The target was 5-formyltetrahydrofolate cyclo-ligase from Saliterribacillus persicus: MINYLRHNQAALKKREQDIYQHLFQSTIWKNARTIGVTLSMPHEINTYPIIEQAWQEGKYIAVPKTFPETHQLKFYRLQNFNDLRRGFKNIYEPICTDSKIISSNIMDMIIVPGLVYDYSGYRIGYGGGFFDRYLADYTNIKVAILYQAQLKPAIPRDSFDIPVDILITEKKYCCVKKVNDD

The starting design was a 92-residue minibinder: MKNKKEEKKLKKQFKKLEKKIDAVFKELKISSTFTPKERENFLKYMEKVYKKFEKMAKKLKGNKKYSDKYERKAEKLKIVYEYFKEIYEDEQ

Predicted starting complex, target first:
Amino acid sequence: MINYLRHNQAALKKREQDIYQHLFQSTIWKNARTIGVTLSMPHEINTYPIIEQAWQEGKYIAVPKTFPETHQLKFYRLQNFNDLRRGFKNIYEPICTDSKIISSNIMDMIIVPGLVYDYSGYRIGYGGGFFDRYLADYTNIKVAILYQAQLKPAIPRDSFDIPVDILITEKKYCCVKKVNDD
Amino acid sequence: MKNKKEEKKLKKQFKKLEKKIDAVFKELKISSTFTPKERENFLKYMEKVYKKFEKMAKKLKGNKKYSDKYERKAEKLKIVYEYFKEIYEDEQ
Repeated sequence: MINYLRHNQAALKKREQDIYQHLFQSTIWKNARTIGVTLSMPHEINTYPIIEQAWQEGKYIAVPKTFPETHQLKFYRLQNFNDLRRGFKNIYEPICTDSKIISSNIMDMIIVPGLVYDYSGYRIGYGGGFFDRYLADYTNIKVAILYQAQLKPAIPRDSFDIPVDILITEKKYCCVKKVNDD
Repeated sequence: MKNKKEEKKLKKQFKKLEKKIDAVFKELKISSTFTPKERENFLKYMEKVYKKFEKMAKKLKGNKKYSDKYERKAEKLKIVYEYFKEIYEDEQ
């Protein structure tokens, strides 16, 4: 029993490591100075090693906080994990001050969260449309990290949904082909 | 004129049911703390909600605008349900 759990844990860690390798070897990562990324929930691919790697390379990290009453996202610079506080039900969030707000044009790429994606880069997120609303005016690179199992041939979409530009799984790195989106 | 009153009623009805989807996504944020029983109950709730949207889509087949709105919500939630069902089965 214990050996089985260790092997399964090692396999799960291997998939994340393959995703990180594809990301860190990419031209978009190497060229990025400032990266927007969420603080991952436990069921998501862990983003904390991505944040650590960015800091080791001298890159800047911005993390989002949602403001439900105004339907806004705002990204805040994160300089170390001591800038986080434990929120409701031990969900971590950034300590938000206006001086730490990072405007969208500063982030060279955003790693966009989602539950399920399709090959055209559309996603089903957590509802509310916060990222689609934010990304409507975002002009730089949108990246999704996901397990291959989260990728479907097609998903239903609404007219305001914004696709990502790049899909990274444990198996591959895919630039999403844009058709008449311009 | 009568279409304006019907439109307001349909919009209100859709928004009322859409709150059930909002509740699902609120629970997803804390789902990592779920016991196996809570996971089972949450999956059952997700299924109940997307099937309610499927029922509304069929009930309103004479109004393509709202039938399509309900169907799209049902399809999205069904996909999320199937993904989490698969995850929970793999972790057993």

The site centred on target strand residues L115, V116 and I124, flanked by loops carrying M41 to H43, Y126, and I155 to D161. Binder helices 1 and 3 lay against it. All structures and binding changes here came from computer prediction, not from the lab. Each design was built on the current lead, initially the starting design, and compared with it.

## Design 1: F25I/L28R

In helix 1, binder F25 rested on target L115, Y126 and G127, while L28 grazed target H43 and L115. Compared with the current lead, F25I/L28R showed a loss of predicted affinity and was dropped.

I25 found no steady partner, R28 only brushed target H43, and the pose shifted. Binder F84 left target L115, although binder E27 gained a salt bridge to target K89. A shorter side chain and a new charge probably suited this nonpolar patch poorly.

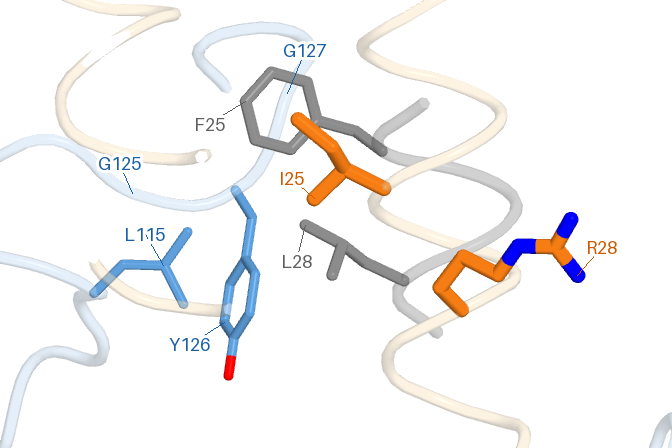
F25I/L28R beside target L115, G125, Y126 and G127, with old side chains gray, new ones orange and target residues blue. The close-ups each come from a single predicted structure, whose polar contacts are dashed; the text counts only contacts that most of the models share.

## Design 2: L28A/R72A/K76E/I79F

Binder L28 sat at the edge of the contact. In helix 3, R72 paired with target D158; K76 paired with target D158 and D161 and lay on I124 and P156; and I79 nestled among target V116, I124, I155 and P156. With these edits, the modelled hold on the target loosened greatly.

No reliable pose emerged. Glutamate may have been repelled by the aspartates, or phenylalanine may have overfilled the pocket, but neither was tested alone.

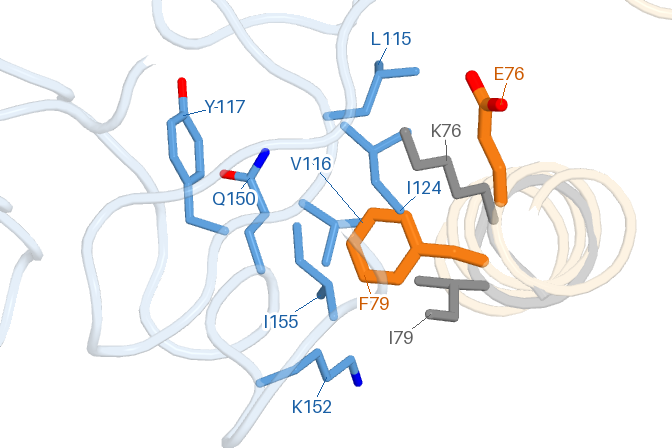
I79F/K76E laid onto the earlier pose, with target L115, V116, Y117, I124, Q150, K152 and I155.

## Design 3: E86Y/D90E

Binder E86 and D90, late in helix 3, had no steady target partners. Predicted binding improved with E86Y/D90E, which became the current lead.

Y86 settled on target A149, and E90 made a backbone hydrogen bond with target Y4. Extending the interface apparently outweighed the loss of the salt bridge from binder K76 to target D161.

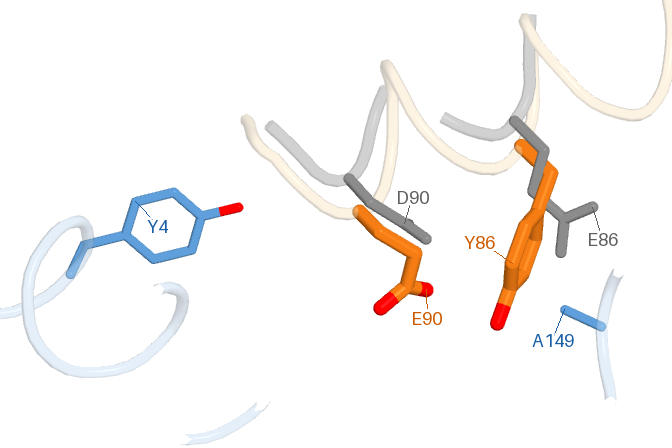
E86Y/D90E with target Y4 and A149.

## Design 4: S31D/S32A/K76F/V80A

Binder S31 grazed target H43, and S32 touched target P42. K76 lay on target I124 and P156 and paired with D158, while V80 covered target L115 and I124. Together, these edits badly hurt predicted binding.

The complex could not be modelled with confidence. A rigid ring at 76 and less nonpolar bulk at 80 were plausible causes.

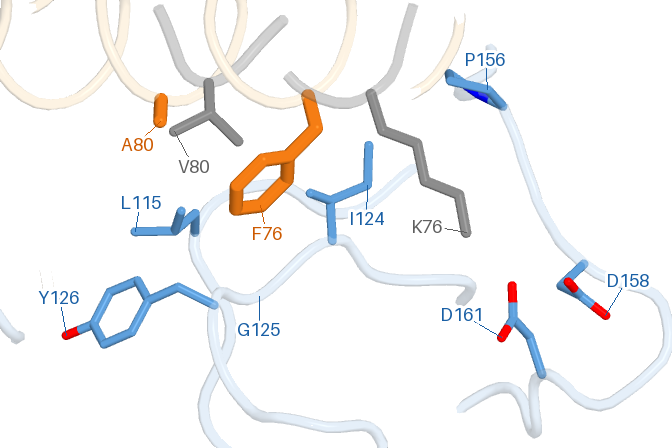
K76F/V80A with target L115, I124, G125, Y126, P156, D158 and D161.

## Design 5: F25M/K26D/R72Y/I87K

Binder F25 still rested on target L115, Y126 and G127, and R72 paired with target D158. K26 and I87 had no regular contacts. In a word, the prediction was "better", and this design became the current lead, keeping E86Y/D90E.

M25 lay against target Y126, and Y72 against target P156 and R157. D26 and K87 only skimmed target K89 and H43, respectively. Neither 72 nor 76 now formed a salt bridge to target D158, suggesting that ring packing could stand in for charge pairing on this loop, though no edit could be credited alone.

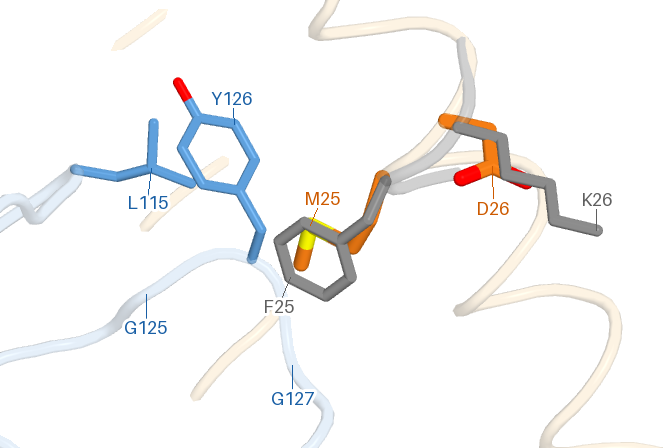
F25M/K26D with target L115, G125, Y126 and G127.

## Design 6: L28V/Y88F

Binder L28 lightly touched target H43, L115 and Y126, while Y88 had no steady contact. The computed effect on binding was favorable, and both edits were carried into the current lead.

V28 packed properly against those same target residues, and binder E90 gained a salt bridge to target R15. Binder F88 stayed out of the interface, so the likelier explanation was that compact, branched valine seated helix 1 more snugly.

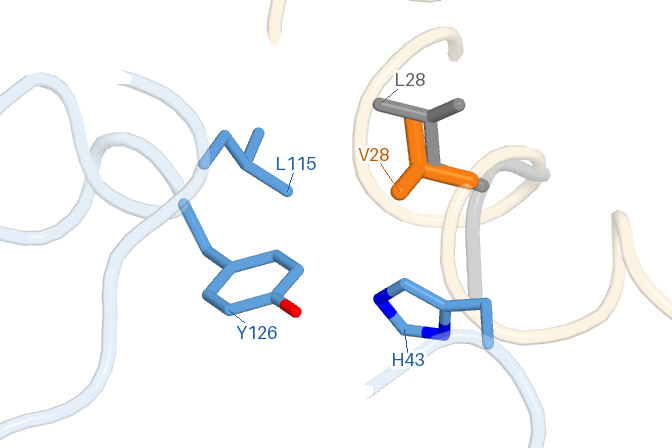
L28V with target H43, L115 and Y126.

## Design 7: Y72V/K76M

Binder Y72 lay on target P156 and R157, and K76 on target I124 and P156. Relative to the current lead, Y72V/K76M showed a large loss of predicted affinity.

The binder adopted a different pose, with V72 on target I124 and P156, and M76 on target L115, I124, G125 and Y126. The old side chains may have helped fix the position of helix 3; new nonpolar contacts did not compensate.

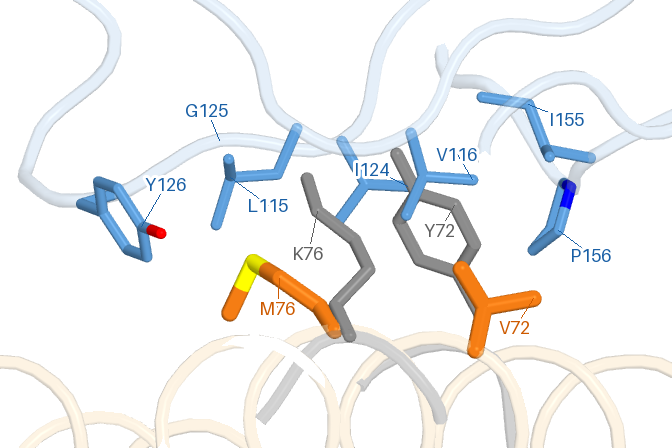
K76M/Y72V, with the old binder laid onto the new pose, beside target L115, V116, I124, G125, Y126, I155 and P156.

## Design 8: Y83F/F84M

Binder Y83 touched target V116, A149 and Q150, while F84 just reached target L115. With Y83F/F84M, the predicted hold loosened.

F83 kept target V116 and Q150 but missed A149, and M84 had no steady partner. Binder V28 also lost target H43, and binder V80 lost target I124. The tyrosine hydroxyl may have supplied useful reach, although the edit at 84 confounded that reading.

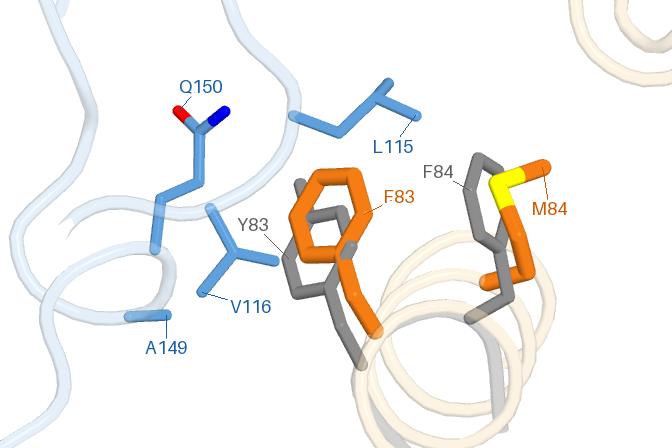
Y83F/F84M with target L115, V116, A149 and Q150.

## Design 9: Y72K/K76I/F84L/Q92Y

Binder Y72 and K76 flanked target P156, also touching R157 and I124, respectively. F84 grazed target L115, and Q92 grazed target N8. Modelled binding worsened sharply with these edits.

K72 and I76 kept the old packing partners, and K72 added a hydrogen bond to the backbone of target R157. L84 and Y92 made no lasting contact. Binder I79, however, lost target I155 and P156, and binder V28 lost target H43, so the damage seemingly lay in how the unedited neighbours sat.

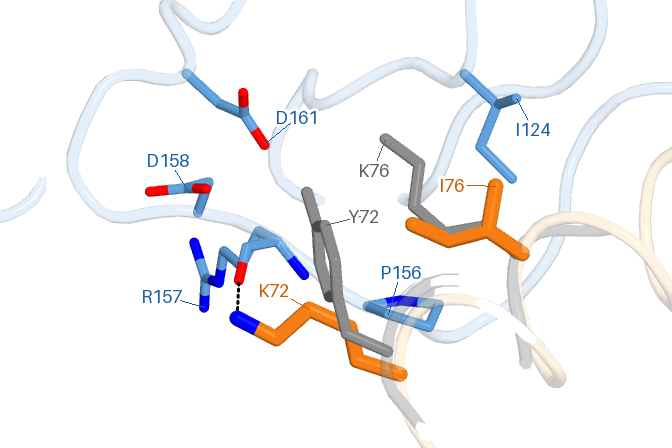
Y72K/K76I with target I124, P156, R157, D158 and D161.

## Design 10: V28E/F84S

Binder V28 packed against target H43, L115 and Y126, with F84 at the fringe of target L115. This pair of edits did severe harm to predicted binding.

E28 only brushed valine's partners, and S84 had none. Binder K29, S32 and Y83 lost target M41, P42 and A149, respectively. New hydrogen bonds from binder K29 to target H43 and binder Y72 to target D161 were no remedy. Polar groups were probably poor cover for the greasy surface around target L115.

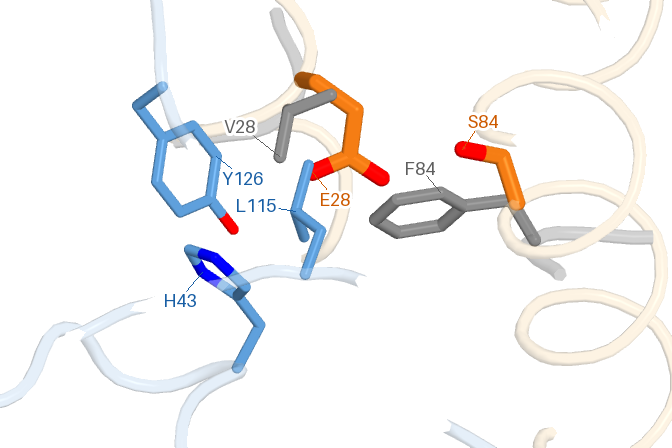
V28E/F84S with target H43, L115 and Y126.

## Design 11: E75F/Y83S

Binder E75 leaned on target P156, and Y83 spanned target V116, A149 and Q150. The computed verdict, in brief, was "much worse".

No dependable pose was found. Serine could hardly fill the space of a tyrosine ring, though the added bulk at 75 may also have mattered.

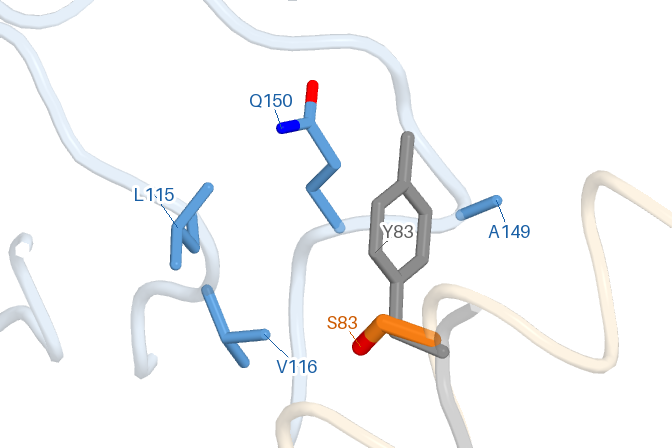
Y83S laid onto the earlier pose, with target L115, V116, A149 and Q150.

## Design 12: V28I/T33S/P36K/Y72R

Binder V28 sat on target H43, L115 and Y126, and Y72 on target P156 and R157. T33 and P36 had no steady contacts. The predicted effect was roughly neutral, and the current lead stayed.

I28 kept target H43 and L115 and added a backbone hydrogen bond with H43, but no longer packed on Y126. S33 and K36 remained unengaged. R72 and binder K76 both paired with target D158, so salt bridges and ring packing looked like a roughly even trade here.

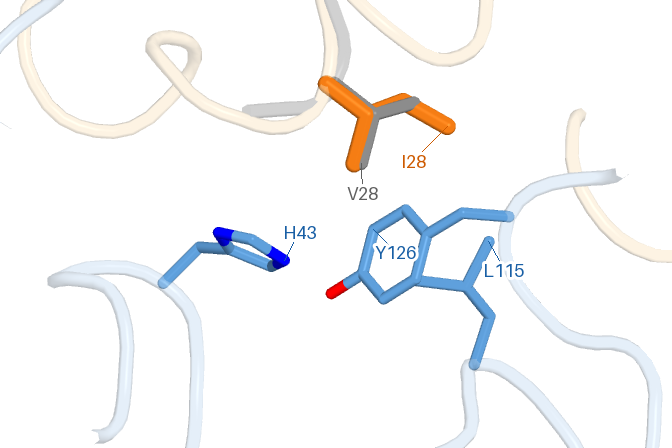
V28I with target H43, L115 and Y126.

## Design 13: T33S/Y83F

Binder T33 lay outside the interface, while Y83 touched target V116, A149 and Q150. Against the current lead, T33S/Y83F lost predicted affinity.

F83 again missed target A149, and binder E90 lost its salt bridge to target R15. Because S33 made no steady contact and had also appeared in the neutral design 12, the missing hydroxyl at 83 was the likelier cause.

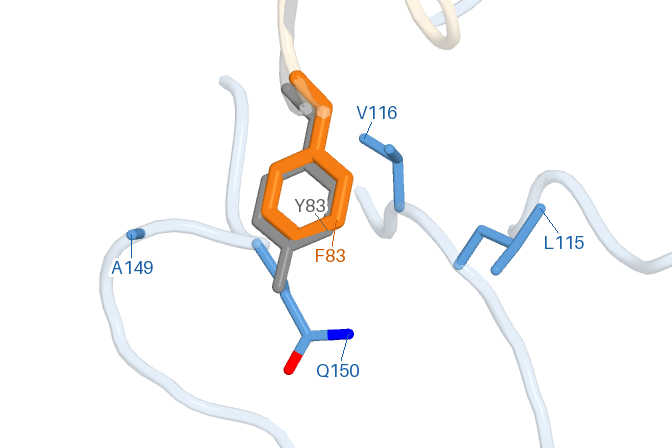
Y83F with target L115, V116, A149 and Q150.

## Design 14: I79V/Y83F

Binder I79 filled the space among target V116, I124, I155 and P156, one helical turn from Y83 on target V116, A149 and Q150. With I79V/Y83F, the modelled grip loosened greatly.

V79 no longer reached target I155 or P156, and F83 missed target A149, although binder Y72 picked up target D158. The drop exceeded those of the other Y83F designs, suggesting that isoleucine's extra carbon mattered.

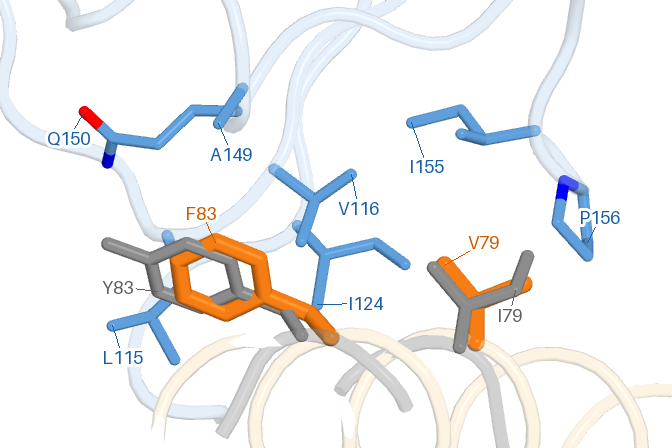
I79V/Y83F with target L115, V116, I124, A149, Q150, I155 and P156.

## Design 15: Y72R/Y86E

Binder Y72 rested on target P156 and R157, and Y86 on target A149. Predicted binding worsened when both reverted to their starting residues.

Salt bridges formed from R72 to target D158, E86 to target K152, and binder K76 to target D158 and D161. Meanwhile binder K29 lost target Y126, and binder E90 lost target R15. Since Y72R had been tolerated in design 12, removing the ring at 86 was the more probable cost.

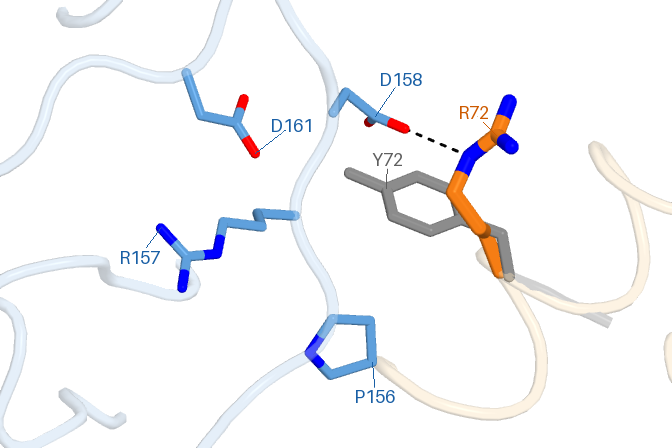
Y72R with target P156, R157, D158 and D161.

## What the target wanted

Design 6 was the best overall, carrying F25M/K26D/L28V/R72Y/E86Y/I87K/Y88F/D90E. Its interface was modelled with confidence, and its predicted binding was far better than the start's.

Final sequence: MKNKKEEKKLKKQFKKLEKKIDAVMDEVKISSTFTPKERENFLKYMEKVYKKFEKMAKKLKGNKKYSDKYEYKAEKLKIVYEYFKYKFEEEQ

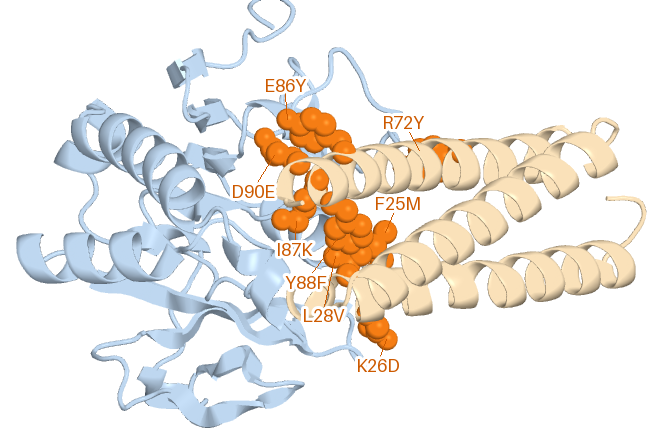
The final complex, with the target pale blue, the binder pale orange and side chains that differ from the start as orange spheres.

The predictions favored close nonpolar packing, though edits always came in groups, so single-position preferences were inferences. In binder helix 1, they favored methionine at 25 and valine or isoleucine at 28, around target L115, Y126 and H43. In helix 3, they favored I79 and V80 over the target's hydrophobic strands, tyrosines at 83 and 86 reaching target A149, and E90 near target R15. Beside target P156, binder position 72 accepted tyrosine or arginine, while every design that replaced K76 fared far worse.

The changes to avoid, by these predictions, were a charge at 28, resizing I79, replacing K76, and removing the hydroxyl or ring of Y83. Extra salt bridges did not reliably make up for lost packing.